Tuning a nanobody against a UPF0102 protein

The target is HY57_06260, a UPF0102 protein from Xanthomonadales, and the binder is a 121-residue nanobody.

Target sequence, possibly one domain of the protein: MRAAGAAFEQRACVELQRAGFVLLDRNYTTRYGELDLVMLEGDTVVFVEVRHRLHASHGGAAASVTASKQARLVAAAQLWLSTHPKHAQHACRFDVVSYDGAGANARMAHWRHAFESC

Starting nanobody: EVQLVESGGGLVQPGGSLRLSCAASGFTISSMMMAWYRQAPGKGRELVAGILTWGGTIYADSVKGRFTISRDNAKNTLYLQMNSLRPEDTAVYYCAAIGHRLGSGSGAAHWGQGTLVTVSS

Structure prediction before any mutation:
């Protein structure tokens, strides 16, 4: 599964907002890593990685985030928290939103606590 | 219990140097991003310098070339070497641990109590 384009990131943002998440930031980029969406669910900061795969598959979306990618996401999250100290007092976690399939018919799945986190 | 204790603050003349220390307990400092923040009177708390778990460093533009963050993993201690100090560096300096884990359920950042640095003639 590969990183999603801007259209899928926007779809994920809209779907999460409908589910009660609040957007804090998007497309946060550092030389050490990047974050697709930074959301707030209640009092928890949620770093959301959005992924897209053209061919539907069963299972494994969260498992497809490699250890190297996880390390870069953690680094970016730590940097985001360091520059947003208001939110650094919240708990945090990493979620994955995956889209399987082509275009508007791609199926969304939301994987909470997708890997070891804060 | 995660604990961060800063020391080394004091009064220093402009152009002088200080070395701040932050002794950490309850976790291994190499497992978290460690950072120094400062808060001048009437201002918000701002990031001064950070060191990532793998050793990469970041600095606020106002301190680049003058301040150096480092850590001693064997002593579980974070340092800030401050050179060429200016009156505008006057602030309470805080050690912080910014983690992606564990032990604590209440927040992603842990703060020390602060140490005062005054730069004055």
């Amino acid at each position: 599964m590969r990183a999603a384009g801007a259209a899928f990131e926007q779809r994920a943002c809209v779907e999460l907002q409908r589910a009660g998440f609040v957007l804090l930031d998007r497309n946060y980029t550092t030389r050490y890593g990047e974050l697709d969406l930074v959301m707030l669910e209640g009092d928890t900061v949620v770093f959301v990685e959005v992924r897209h795969r053209l061919h539907a598959s069963h299972g494994g979306a969260a498992a497809s985030v490699t250890a190297s990618k996880q390390a870069r996401l953690v680094a970016a999250a730590q940097l985001w928290l360091s520059t947003h100290p208001k939110h650094a007092q919240h708990a945090c976690r990493f979620d994955v939103v995956s889209y399987d399939g082509a275009g508007a018919n791609a199926r969304m799945a939301h994987w909470r606590h997708a890997f070891e986190s804060c | 219990e995660v604990q961060l204790v800063e020391s080394g603050g004091g009064l220093v003349q402009p152009g002088g140097s200080l070395r701040l220390s932050c002794a950490a307990s309850g976790f291994t400092i190499s497992s978290m991003m460690m950072a120094w923040y400062r808060q001048a009177p009437g201002k918000g708390r701002e990031l001064v310098a950070g060191i990532l778990t793998w050793g990469g460093t970041i600095y606020a533009d106002s301190v680049k070339g003058r301040f150096t963050i480092s850590r001693d993993n064997a002593k579980n201690t974070l340092y800030l070497q401050m050179n060429s100090l200016r009156p505008e560096d006057t602030a309470v300096y805080y050690c912080a641990a910014i983690g992606h884990r564990l032990g604590s359920g209440s927040g992603a950042a842990h703060w020390g109590q602060g140490t005062l640095v005054t730069v004055s003639s």

The target site includes a helix carrying Ala75 through Thr83, the stretch from Pro85 to Cys92 that follows it, and nearby loop residues Arg31, Tyr32 and Cys118. Numbering runs sequentially along each chain, without an antibody scheme.

Every structure and binding outcome here is a computed prediction, with nothing measured. Each design changes the running best, which at first is the starting nanobody.

1. Would changing Leu52 to Phe and Trp54 to Ile, in the binder's CDR2 loop, leave predicted binding unaffected? The starting nanobody has no reliable placement on the target, so its contacts are unknown. No, binding is expected to drop. This design cannot be placed either, and the two effects cannot be separated.

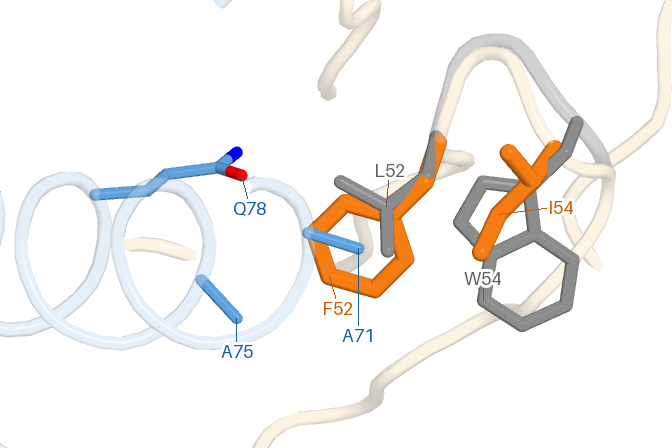
Leu52 to Phe and Trp54 to Ile are overlaid near target Ala71, Ala75 and Gln78, with old side chains gray, new ones orange and target residues blue. In every panel, a dashed line is a polar contact in that particular model; only those that persist from model to model count as bonds in the text.

2. Does Ile98 to Phe, in CDR3, leave the modelled affinity intact? No, it drops. An aromatic ring may be too bulky here, though the pose is too uncertain to tell.

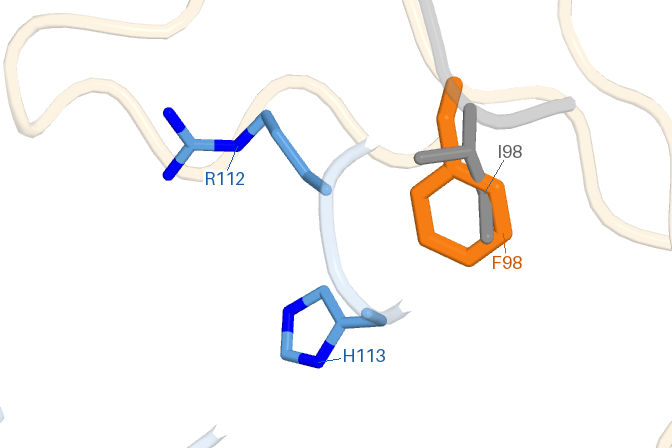
Ile98 to Phe is overlaid near target Arg112 and His113.

3. Is Gly99 to Arg, also in CDR3, an upgrade over the running best? No, it's a predicted downgrade. A long, positive side chain replaces flexible glycine, but no trustworthy contacts explain the result.

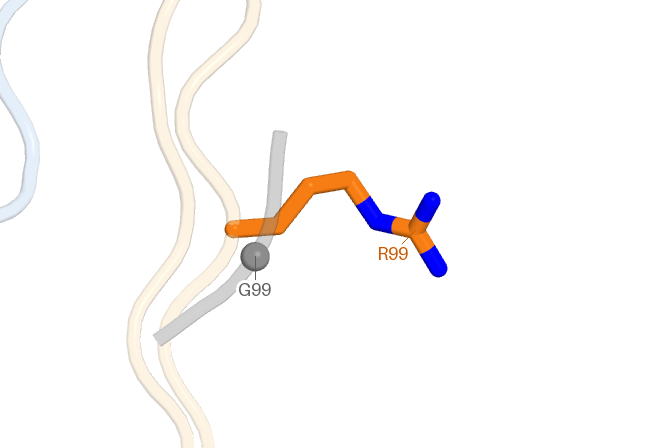
Gly99 to Arg is overlaid, with no target residue close enough to draw.

4. Is it true that Ile98 to Leu would leave binding unaffected? No, predicted binding falls. The two residues differ only in branching, so shape may matter, but the placement remains unclear.

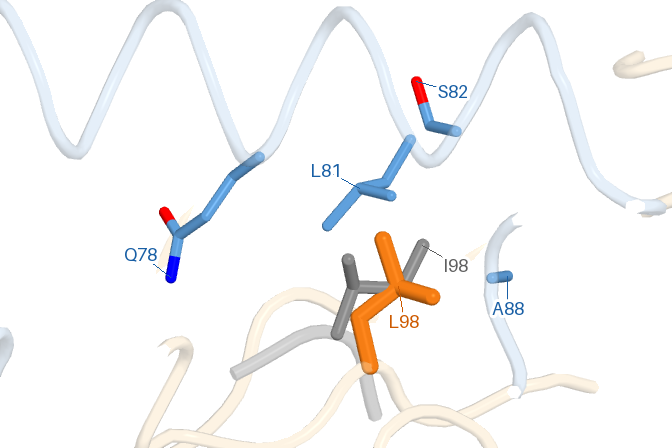
Ile98 to Leu appears with target Gln78, Leu81, Ser82 and Ala88.

5. Does His100 to Glu, in CDR3, preserve affinity? No, computed affinity drops. The change adds a negative charge, but without a settled pose the cause stays open.

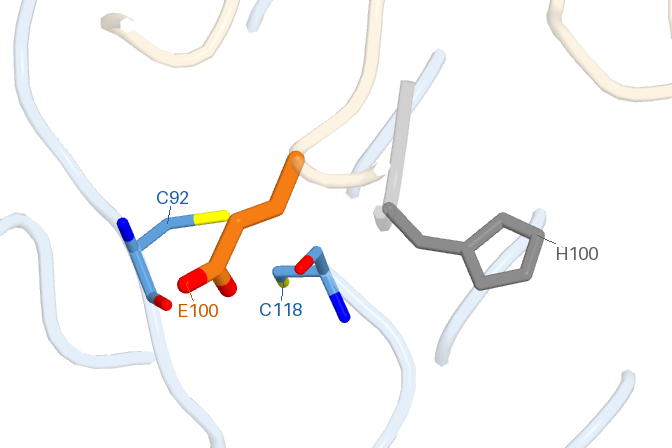
His100 to Glu is overlaid near target Cys92 and Cys118.

6. Is Met33 to Ala, in CDR1, an upgrade? Yes, it's a large predicted upgrade and becomes the running best. The nanobody now takes a definite position, with its Ala33 against target Gln78. Methionine's long side chain probably kept the helix from settling close.

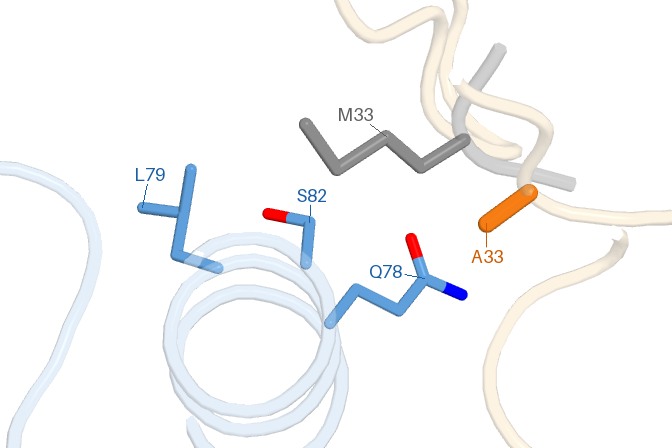
Met33 to Ala appears with target Gln78, Leu79 and Ser82.

7. Would Leu52 to Gln leave binding unaffected, given that the leucine rests against target Gln78? No, predicted binding drops sharply, and the placement becomes uncertain. A polar amide is likely a poor substitute for hydrocarbon packing here.

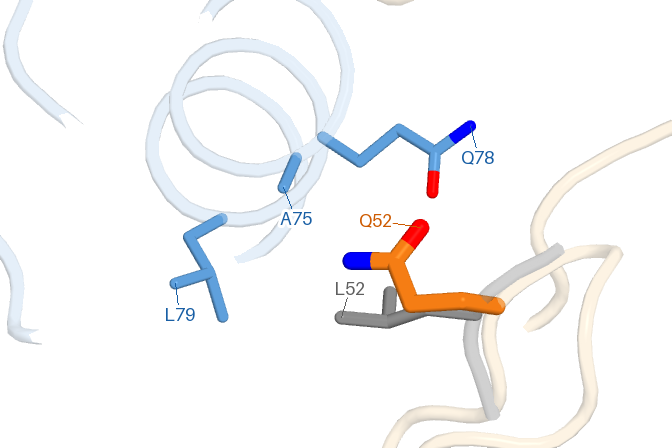
Leu52 to Gln is overlaid near target Ala75, Gln78 and Leu79.

8. Do Trp54 to Gln and Arg101 to Tyr leave affinity intact? The tryptophan lies against target Tyr32 and Ala75, while the CDR3 arginine forms a salt bridge with target Asp43. No, predicted affinity actually increases, and both changes carry forward. Gln54 only grazes the tryptophan's partners, and Tyr101 just brushes target Gln89 and Ala91. Elsewhere, binder Leu52 gains packing with target Tyr32 and binder Ile98 with target Gln78, while binder His100 loses a backbone hydrogen bond to target His90. The interface may seat better overall, but neither change can take the credit alone.

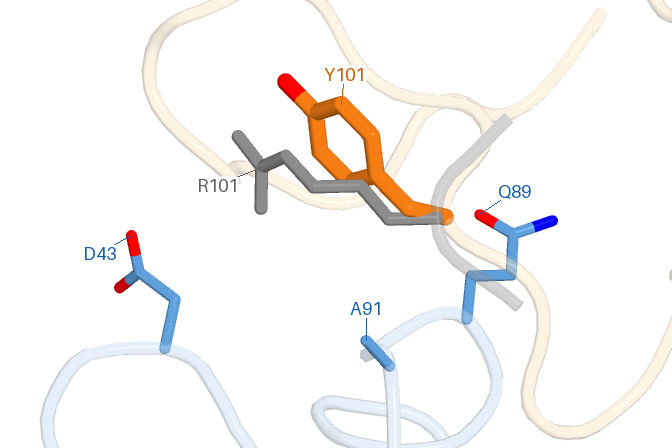
Arg101 to Tyr appears with target Asp43, Gln89 and Ala91.

9. Is Leu52 to Gln an upgrade now that the leucine contacts both Tyr32 and Gln78 of the target? No, it's again a steep predicted downgrade, without a dependable pose. The same result in two backgrounds suggests this spot needs nonpolar packing.

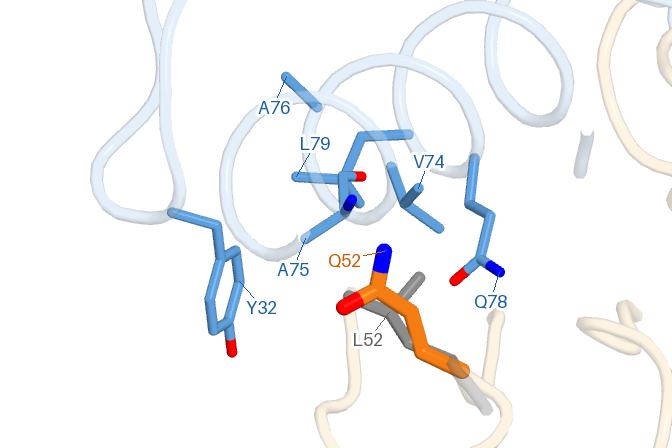
Leu52 to Gln is overlaid near target Tyr32, Ala75, Gln78 and Leu79.

10. Would Thr53 to Leu and Gln54 to Met, both in CDR2, leave binding unaffected? The threonine presses against target Gln78 and hydrogen bonds to it through both backbone and side chain, while the glutamine skims target Tyr32 and Ala75. No, modelled binding falls steeply and no clear pose remains. Losing the threonine hydroxyl is a plausible cause, though the methionine may contribute.

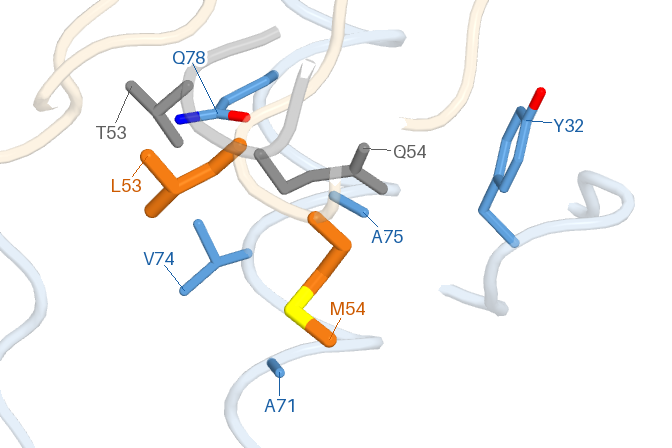
Thr53 to Leu and Gln54 to Met appear with target Tyr32, Ala75 and Gln78.

11. Does Ile98 to Thr keep affinity intact, where isoleucine nestles against target Gln78, Leu81 and Ser82? No, predicted affinity plunges, and the binder cannot be placed reliably. Threonine keeps the branching but is smaller and polar. With the Phe and Leu results, this suggests that both isoleucine's shape and its greasiness matter.

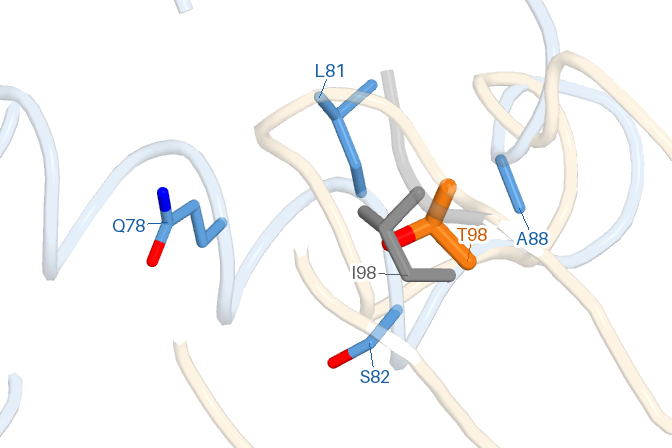
Ile98 to Thr is overlaid near target Gln78, Leu81, Ser82 and Ala88.

12. Is Ile58 to His, at a CDR2 position touching target Leu79, an upgrade? Yes, predicted binding improves, making this the running best. Histidine keeps that contact and adds a hydrogen bond to target Ser82, so its ring seems to suit a spot with both nonpolar and polar neighbours. Binder His100 also regains its backbone bond with target His90, while binder Ile98 loses its packing against target Gln78.

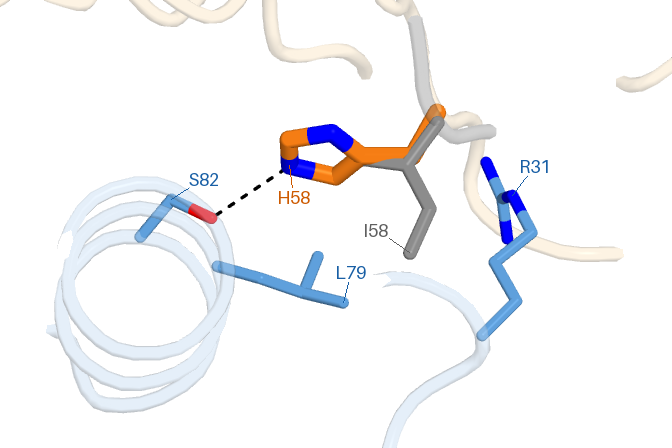
Ile58 to His appears with target Arg31, Leu79 and Ser82.

13. Is it true that Gln54 to Phe and His100 to Phe would leave binding unaffected? The glutamine lightly touches target Tyr32 and Ala75, and the histidine's backbone pairs with target His90. No, binding is predicted to drop. Phe54 packs against both of the glutamine's neighbours, but Phe100 loses the backbone bond and only grazes target Ala88, Gln89 and His90. The looser CDR3 contact may outweigh the added packing.

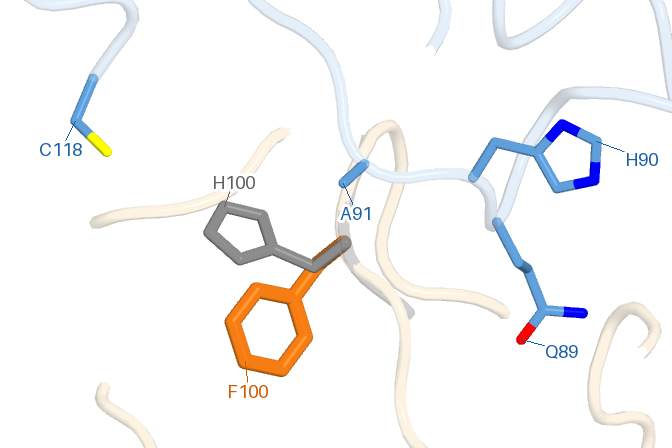
His100 to Phe appears with target Gln89, His90, Ala91 and Cys118.

14. Does Gly99 to Glu preserve affinity, given the glycine's backbone hydrogen bond with target Ala88? No, computed affinity drops heavily, leaving no convincing pose. The close approach of the two backbones may leave little room for a side chain, especially a charged one.

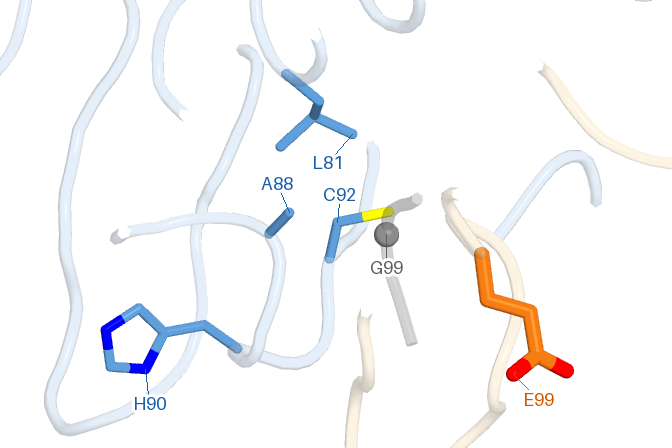
Gly99 to Glu appears with target Leu81, Ala88, His90 and Cys92.

15. Is returning Tyr101 to Arg an upgrade? In the running best, the tyrosine's backbone hydrogen bonds with that of target Gln89. No, it's a predicted sideways move, so tyrosine stays. Arginine merely brushes target Gln89, His90 and Ala91, without its earlier salt bridge. The choice between these side chains appears to matter little.

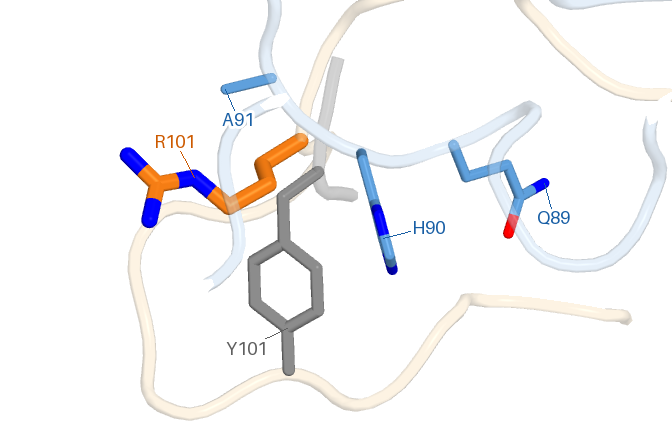
Tyr101 to Arg appears with target Gln89, His90 and Ala91.

16. Would His110 to Gln, at a CDR3 residue whose backbone bonds to target Gln89, leave binding unaffected? Yes, predicted binding is essentially the same, and histidine is kept. Glutamine makes the same bond, presumably because it needs only the main chain.

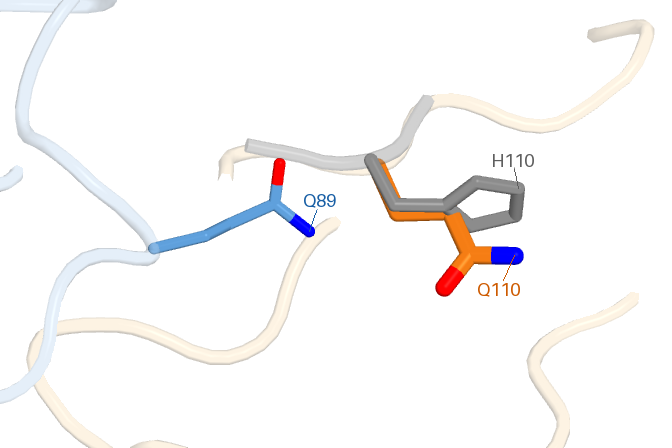
His110 to Gln appears with target Gln89.

17. Do Thr53 to Ile and His100 to Leu leave affinity intact? The old residues hydrogen bond with target Gln78 and His90, respectively. No, modelled affinity drops sharply and the pose shifts. Ile53 keeps the packing and backbone bond to target Gln78 but has no hydroxyl to offer, and Leu100 trades its backbone bond for packing against target Gln78 and Cys92. Other binder residues gain contacts with target Tyr32, Pro85 and Ala88, yet hydrogen bonds to target Ala88 and Gln89 disappear. The new contacts apparently cannot replace the lost bonds, though either change could be responsible.

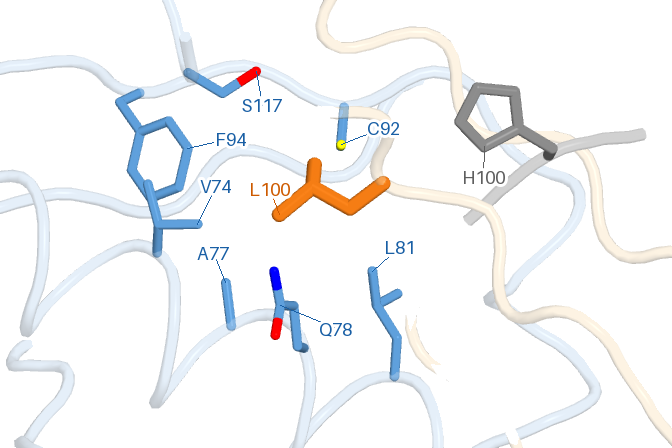
His100 to Leu is overlaid near target Gln78, Leu81, Cys92 and Phe94.

18. Is Gly99 to Phe, at the backbone link to target Ala88, an upgrade? No, it's a predicted downgrade. Phenylalanine finds no stable partner, and the binder shifts, gaining contacts with target Tyr32, Leu79 and Cys92 but losing hydrogen bonds to target Ala88, Gln89 and His90. As with Arg and Glu, a large side chain may disturb the fit that glycine allows.

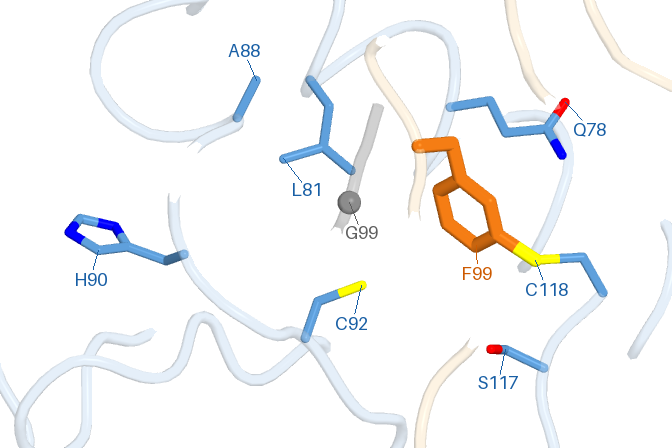
Gly99 to Phe appears with target Leu81, Ala88, His90 and Cys92.

19. Would Leu52 to Ser leave binding unaffected, with the leucine tucked among target Tyr32, Ala75 and Gln78? No, expected binding falls a long way and the pose becomes unreliable. Small, polar serine probably cannot fill the space between those residues.

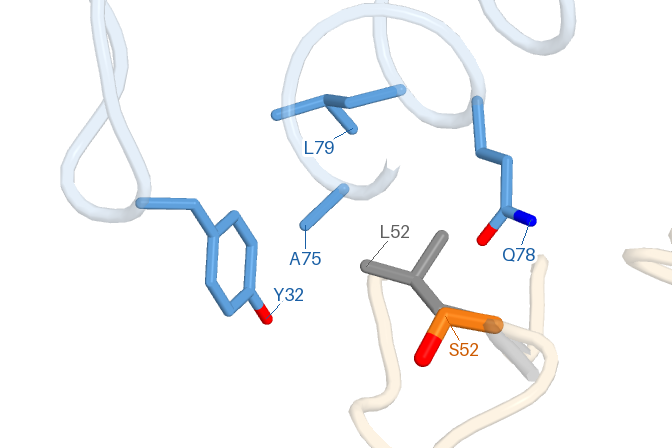
Leu52 to Ser is overlaid near target Tyr32, Ala75, Gln78 and Leu79.

The best overall is design 12, which carries Met33 to Ala, Trp54 to Gln, Ile58 to His and Arg101 to Tyr. It has a confidently modelled interface and is predicted to bind far better than the start.

Its sequence: EVQLVESGGGLVQPGGSLRLSCAASGFTISSMAMAWYRQAPGKGRELVAGILTQGGTHYADSVKGRFTISRDNAKNTLYLQMNSLRPEDTAVYYCAAIGHYLGSGSGAAHWGQGTLVTVSS

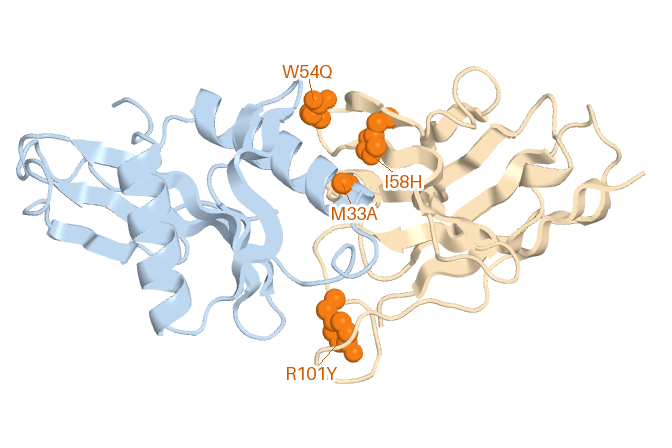
The whole complex shows the target in pale blue and the binder in pale orange, with side chains that differ from the start as orange spheres.

So what does this target want? Along its helix, the predictions favor a close fit around Gln78 and its neighbours. The binder supplies a small Ala33, nonpolar Leu52 and Ile98, a hydroxyl at Thr53, and a His58 that both packs and hydrogen bonds. Framework residues Tyr37 and Leu47 meet the helix end around target Ser82.

Along the target's loops, the predictions favor backbone pairing. Binder Gly99, His100 and Tyr101 bond with target Ala88, His90 and Gln89, respectively, and binder Thr57 with target Arg31. Binder Ala96 and His110 add contacts to target Gln89. There is some freedom here, since Arg at binder position 101 and Gln at 110 are tolerated.

In the binder, the predictions argue against a long side chain at 33, polar residues at 52 or 98, a different shape at 98, and large replacements for Gly99. Every design that alters Thr53 or His100 also fares worse, though mostly with a second change present, so keeping their hydrogen bonds looks safer than trading them for hydrophobic bulk.